Engineer: Which surface of the target, a BppU N-terminal domain-containing protein from Eubacteriales, does this antibody Fv cover?

Target: MITDSKAPQKVDVICQHSADGTIIPLRIRLVDEDGQKQVFNIKEYMDISHKGSYTTHDGVFVTDRNLVFECKIVVLDTVRKITLYYAPSTAFWTMTI

Starting design: VH: QVQLQESGPGLVKPSETLSLTCTVSGFFKGGSSWHWVRQAPGKGLEWLGVIWFDGETLYNTPFTSRLTISVDTSKNQFSLKLSSVTAADTAVYYCARRQGNAFQHWGQGTLVTVSS VL: EIVLTQSPDFQSVTPKEKVTITCRASQSVDYFLHWYQQKPDQSPKLLIKHASESASGIPSRFSGSGSGTDFTLTINSLEAEDAATYYCQQTDDYPITFGQGTKLEIK

Analyst: Mostly strands, where the charged Lys43, Glu44, Glu70, Lys72 and Lys81 lie among the nonpolar Met46, Val74 and Val79. Target residues have no prefix, while H: and L: mark the binder's heavy and light chains, numbered sequentially. Structures and outcomes alike are computed, not measured, with each change's effect inferred from a predicted interface. Each candidate is built on the best design so far, the template, and compared with it.

Engineer: Do H:Arg98Asn and L:Tyr94Ile improve affinity?

Analyst: No, predicted affinity drops. In the template, H:Arg98 in CDR-H3 forms a salt bridge with Glu44, while L:Tyr94 in CDR-L3 hydrogen-bonds to it and rests against Val79. The candidate has no reliable placement. Removing two partners of one carboxylate may be the cause, but the changes cannot be judged separately.

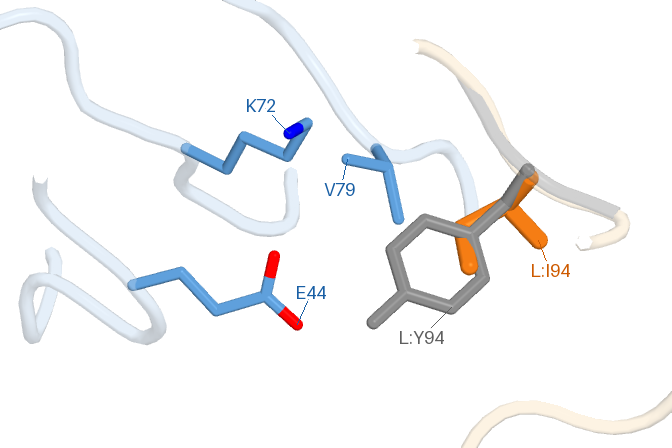
L:Tyr94Ile is laid onto the template's pose near Glu44, Lys72 and Val79, with the old side chain gray, the new one orange and target residues blue. In every panel, a dashed line is a polar contact in that particular model; the text goes by what most predictions agree on, which may be fewer bonds.

Engineer: If H:Gly100Ser and L:Thr91Asp are adopted, are they worth keeping?

Analyst: Yes, predicted binding improves, and both enter the template. H:100 in CDR-H3 has no steady target contact either way, and L:91 in CDR-L3 keeps its backbone hydrogen bond to Lys72. L:Tyr94 loses its packing against Glu44. An aspartate might suit the nearby lysine, but the contacts do not explain the gain.

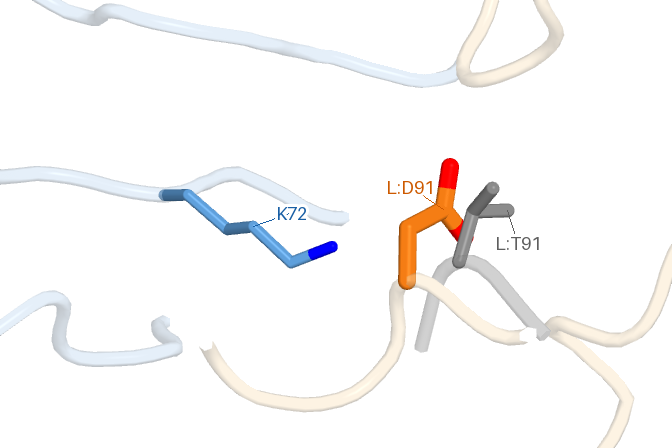
L:Thr91Asp is shown with Lys72.

Engineer: Do H:Ser33Lys and L:Tyr31Arg leave it binding any differently from the template?

Analyst: Yes, far more weakly, by prediction. H:Ser33 in CDR-H1 only grazes Glu44, while L:Tyr31 in CDR-L1 lies against Met46 and hydrogen-bonds to Glu70. Positive charges near two glutamates look attractive, yet no dependable pose emerges. The lysine may lack room, or the tyrosine ring may be missed.

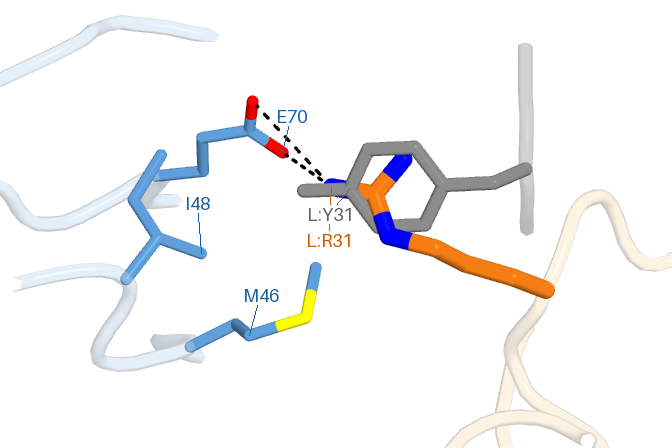
L:Tyr31Arg is shown with Met46, Ile48 and Glu70.

Engineer: Is H:Ser33Leu with L:Tyr94His a gain or a loss?

Analyst: A large predicted loss. Leucine adds nonpolar bulk where the serine brushes Glu44. Histidine is shorter than tyrosine and may fail to both hydrogen-bond to Glu44 and cover Val79. The candidate's placement is uncertain, so both explanations are inferences.

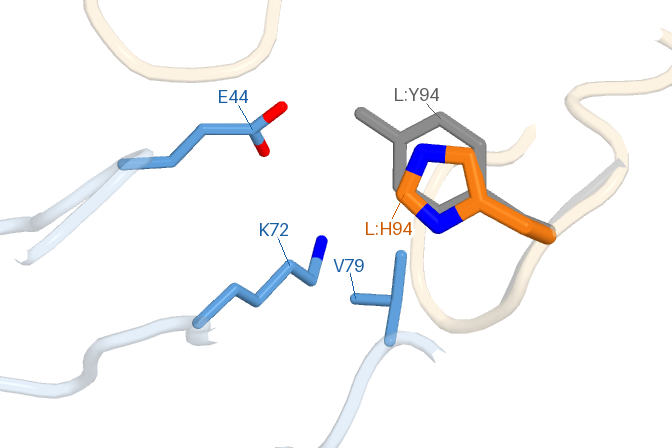
L:Tyr94His is laid onto the template's pose near Glu44, Lys72 and Val79.

Engineer: Does affinity improve with H:Trp52Tyr and H:Asp54Ser?

Analyst: No, modelled affinity drops sharply. These CDR-H2 residues both lie against Lys43. The tryptophan also meets Val74 and hydrogen-bonds to Glu44, while the aspartate pairs with the lysine's charge and hydrogen-bonds to Asn41. With both replaced, no clear pose remains, plausibly because a smaller ring and a short, neutral side chain cannot maintain that network.

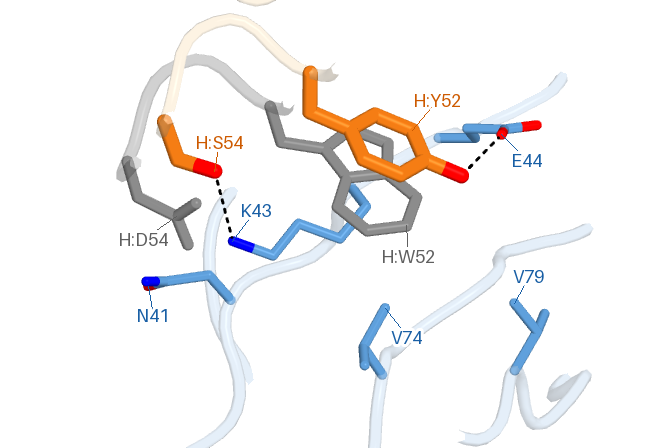
H:Trp52Tyr and H:Asp54Ser are shown with Asn41, Lys43, Glu44, Val74 and Val79.

Engineer: Is H:Asp54Glu alone worth adopting?

Analyst: No, predicted binding declines steeply, and the binder cannot be placed with confidence. Glutamate keeps the charge but adds a methylene. That suggests the contacts with Asn41 and Lys43 depend on exactly where the carboxylate sits.

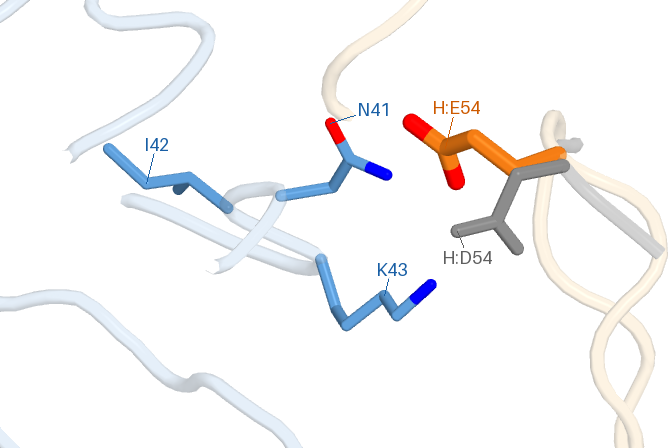
H:Asp54Glu is shown with Asn41, Ile42 and Lys43.

Engineer: Does H:Trp52Asp make it bind any differently?

Analyst: Yes, it is expected to bind far more weakly. Aspartate could in principle pair with Lys43, but it gives up the ring that covers Lys43 and Val74, and replaces a hydrogen-bond donor to Glu44 with a like charge. There is no trustworthy pose to show which matters more.

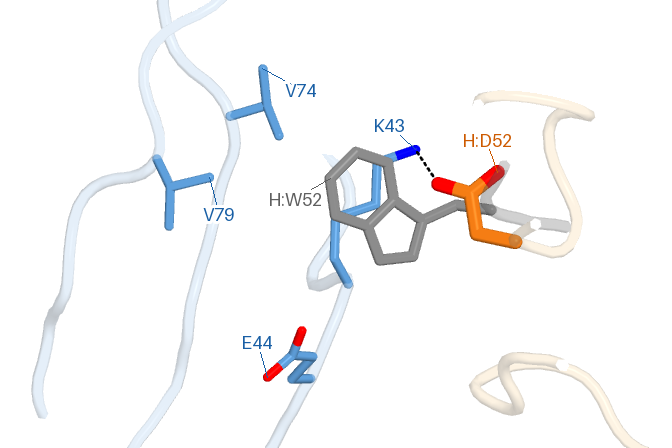
H:Trp52Asp is shown with Lys43, Glu44, Val74 and Val79.

Engineer: Are H:Gly30Pro and L:Asp91Trp together a gain or a loss?

Analyst: A predicted gain, and both are carried forward. The proline in CDR-H1 reaches Leu26, where glycine makes no stable contact. The tryptophan only skims Glu44 and Lys72, without the earlier backbone bond.

Elsewhere, H:Arg98 and L:Tyr94 gain packing against Glu44, and the arginine hydrogen-bonds to the Tyr45 backbone and no longer sits near the like charge of Lys72. L:Tyr31 loses its bond to Glu70. The benefit may come from this rearrangement, though neither change is isolated.

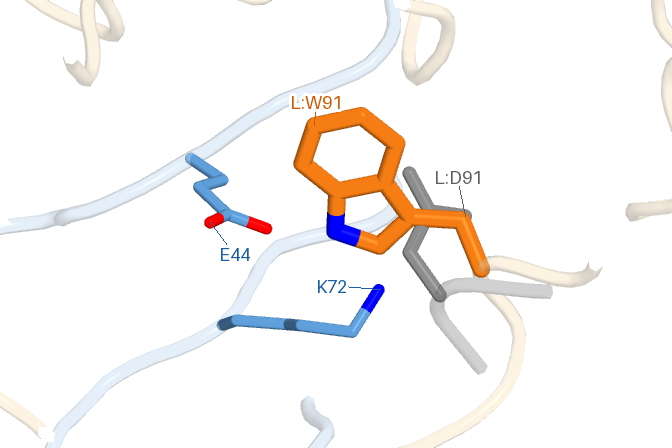
L:Asp91Trp is shown with Glu44 and Lys72.

Engineer: Does H:Trp52Tyr on its own improve affinity?

Analyst: No, computed affinity falls a long way. Here the tryptophan spans Lys43, Glu44, Val74 and Val79 while hydrogen-bonding to Glu44. Tyrosine yields no convincing pose even with H:Asp54 intact, so the site probably needs the indole's size and donor geometry.

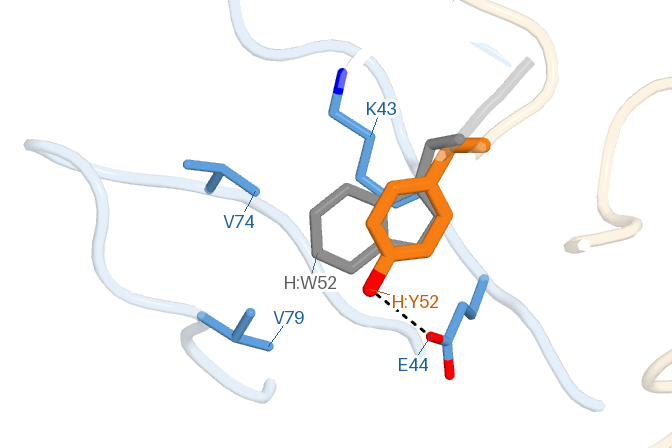
H:Trp52Tyr is shown with Lys43, Glu44, Val74 and Val79.

Engineer: Are H:Leu58Thr and H:Arg98Leu worth keeping?

Analyst: No, predicted binding declines. H:58 in CDR-H2 loses its faint contact with Asp77 and Val79. Leucine at H:98 still lies against Glu44 but forms neither the salt bridge nor the bond to Tyr45.

The binder also shifts. H:Phe53 meets Leu26, and H:Ser100 and H:Asn101 gain backbone bonds to Glu44. However, H:Trp52 loses its Glu44 bond and Val74 contact, and H:Asp54 its packing against Lys43, which may outweigh those additions.

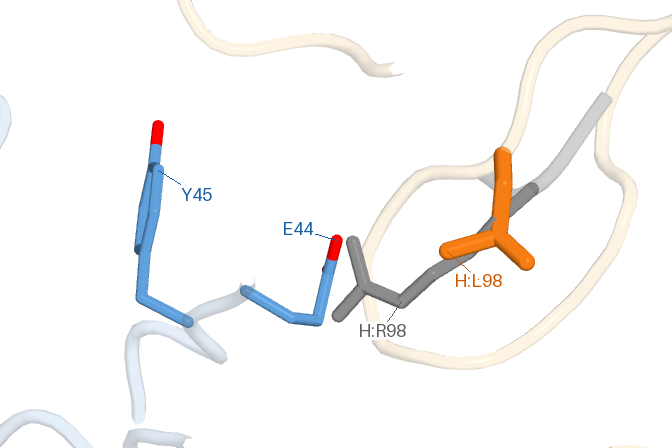
H:Arg98Leu is shown with Glu44 and Tyr45.

Engineer: Do H:Arg98Ile and L:Trp91Thr leave it binding differently from the template?

Analyst: No, essentially no differently in the prediction, so the template stays. Isoleucine gives up arginine's polar contacts and hardly reaches Glu44, and L:Tyr94 loses packing there. Meanwhile, the threonine restores the backbone bond to Lys72, H:Ser33 packs against and hydrogen-bonds to Glu44, and H:Ser100 meets Met46. These may compensate, so arginine does not appear indispensable.

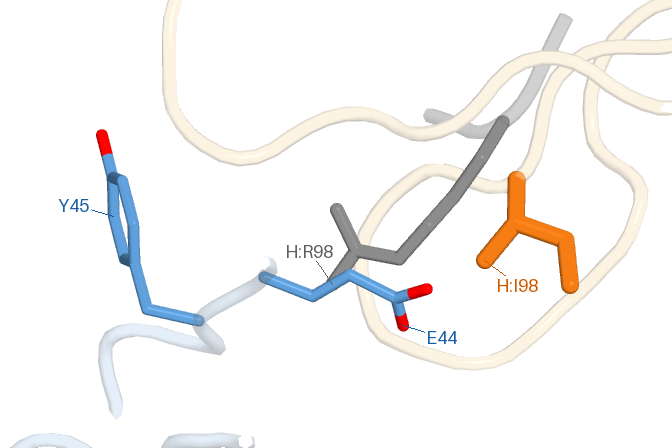
H:Arg98Ile is shown with Glu44 and Tyr45.

Engineer: Is L:Asp30Asn with L:Phe32Tyr a gain or a loss?

Analyst: A gain in modelled binding, and both CDR-L1 changes join the template. Asparagine turns a glancing contact with His57 into a hydrogen bond. Tyrosine keeps phenylalanine's contact with Met46 and adds packing and a hydrogen bond to Glu70. Either could help, since each adds a polar contact without costing an existing one.

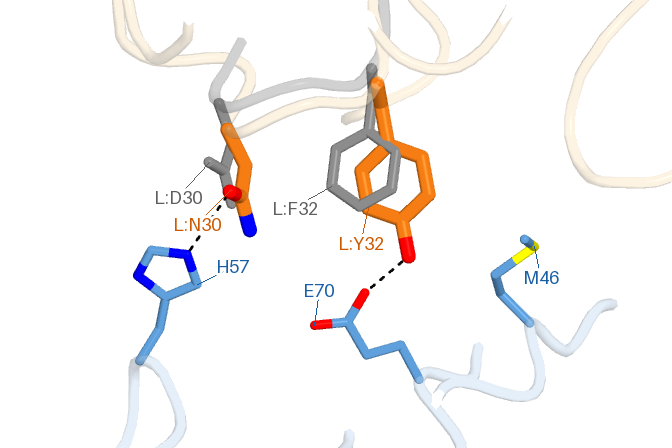
L:Phe32Tyr and L:Asp30Asn are shown with Met46, His57 and Glu70.

Engineer: Does H:Pro30Asp improve affinity?

Analyst: Yes, predicted affinity improves, and this becomes the template. The contacts do not say why. Proline's contact with Leu26 disappears, aspartate finds no steady partner, and H:Arg98 loses its bond to the Tyr45 backbone.

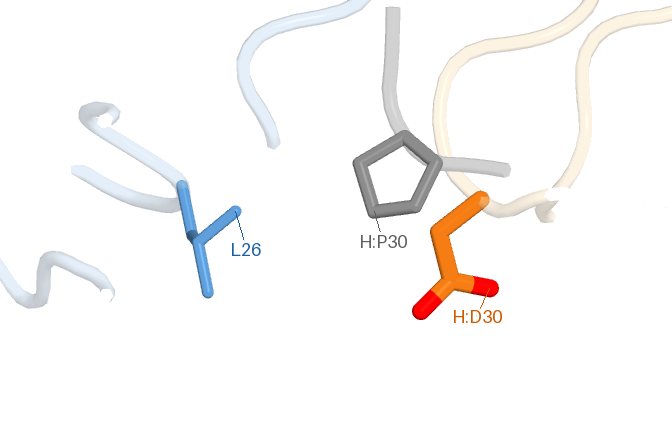
H:Pro30Asp is shown with Leu26.

Engineer: If H:Asn101Phe and L:Ser54Leu go in, are they worth keeping?

Analyst: No, computed binding declines greatly. H:Asn101 in CDR-H3 rests on Met46, whereas phenylalanine spreads over Glu44, Tyr45, Met46, Glu70, Cys71 and Lys72. L:54 in CDR-L2 has no lasting contact either way. H:Ser33, H:Ser100 and L:Tyr32 pick up contacts, but H:Arg98 loses its packing against Glu44, L:Tyr32 leaves Met46, and L:Trp91 loses a hydrogen bond it makes to Glu44 in this template. The ring may be displacing its neighbours.

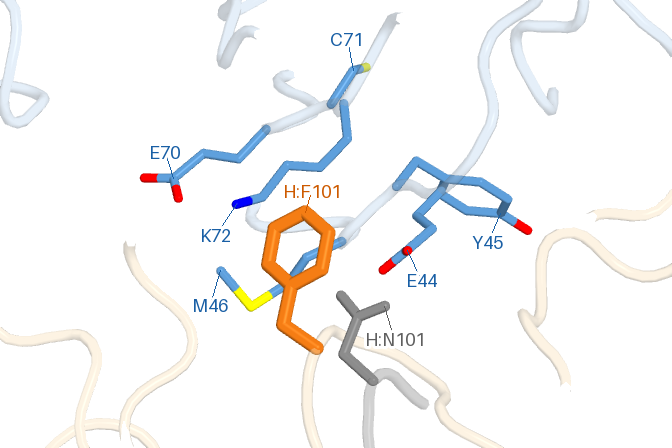
H:Asn101Phe is shown with Glu44, Tyr45, Met46, Glu70, Cys71 and Lys72.

Engineer: Does H:Asn101Phe paired with L:Tyr31Arg bind any differently from the template?

Analyst: Yes, far more weakly, as modelled. Phenylalanine covers the same patch, and arginine trades tyrosine's hydrogen bond to Glu70 for marginal contact with it and His57. H:Ser33 engages Glu44, but H:Arg98 again loses packing there. L:Trp91 packs against Lys72 yet loses its bonds to both Glu44 and Lys72. Crowding by the ring is again plausible, though it never appears alone and L:Tyr31Arg also features in another large loss.

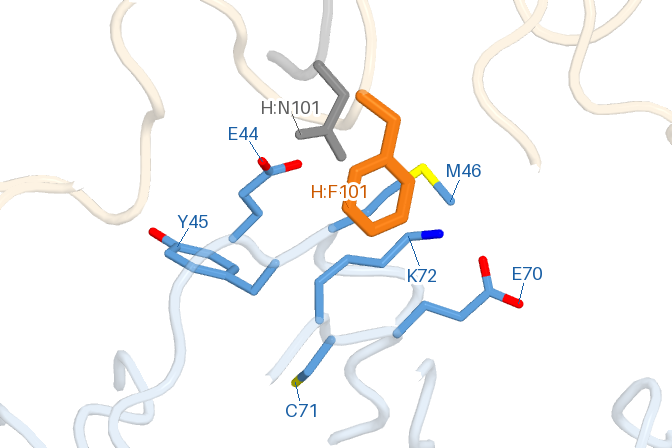
H:Asn101Phe in this candidate is shown with Glu44, Tyr45, Met46, Glu70, Cys71 and Lys72.

Engineer: Which design comes out best?

Analyst: The template carrying H:Gly30Asp, H:Gly100Ser, L:Asp30Asn, L:Phe32Tyr and L:Thr91Trp relative to the start. Its predicted binding is far better than the starting design's, and its interface is confidently modelled.

Final design: VH: QVQLQESGPGLVKPSETLSLTCTVSGFFKDGSSWHWVRQAPGKGLEWLGVIWFDGETLYNTPFTSRLTISVDTSKNQFSLKLSSVTAADTAVYYCARRQSNAFQHWGQGTLVTVSS VL: EIVLTQSPDFQSVTPKEKVTITCRASQSVNYYLHWYQQKPDQSPKLLIKHASESASGIPSRFSGSGSGTDFTLTINSLEAEDAATYYCQQWDDYPITFGQGTKLEIK

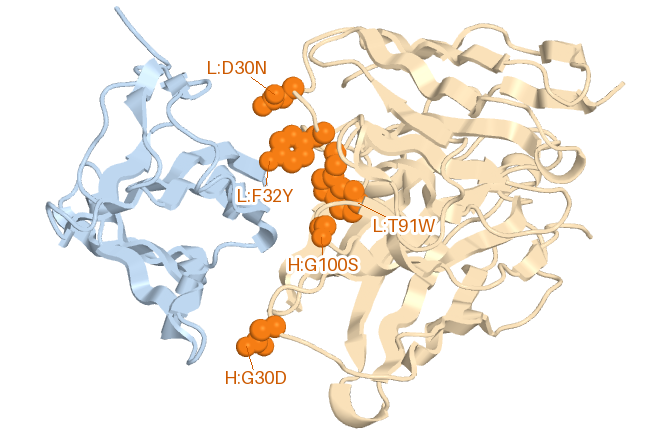
The final complex is shown with the target pale blue, the binder pale orange and side chains that differ from the start as orange spheres.

Engineer: What does this target want from a binder?

Analyst: The predictions most clearly favor tryptophan at H:52, covering Lys43 and Val74 and bonding to Glu44, and aspartate at H:54, meeting Asn41 and Lys43. H:Phe53 and H:Glu56 also contact Lys43, and L:Asp92 pairs with Lys81, though no candidate varies them.

Around Glu44, they favor aromatic hydrogen-bond donors, L:Tyr94 and L:Trp91, beside H:Arg98, although isoleucine at H:98 with threonine at L:91 does about as well. Tyrosines at L:31 and L:32 suit Glu70, while L:Tyr32, L:His50 and H:Asn101 cover Met46. Aspartate is preferred to proline at H:30, for no evident reason.

They disfavor even conservative substitutions at H:52 and H:54. On the weaker evidence of paired changes, they also disfavor bulk at H:33 or H:101 and replacing the tyrosines at L:31 or L:94. Neither a complementary charge nor a wider spread of contacts is enough to ensure a predicted gain here.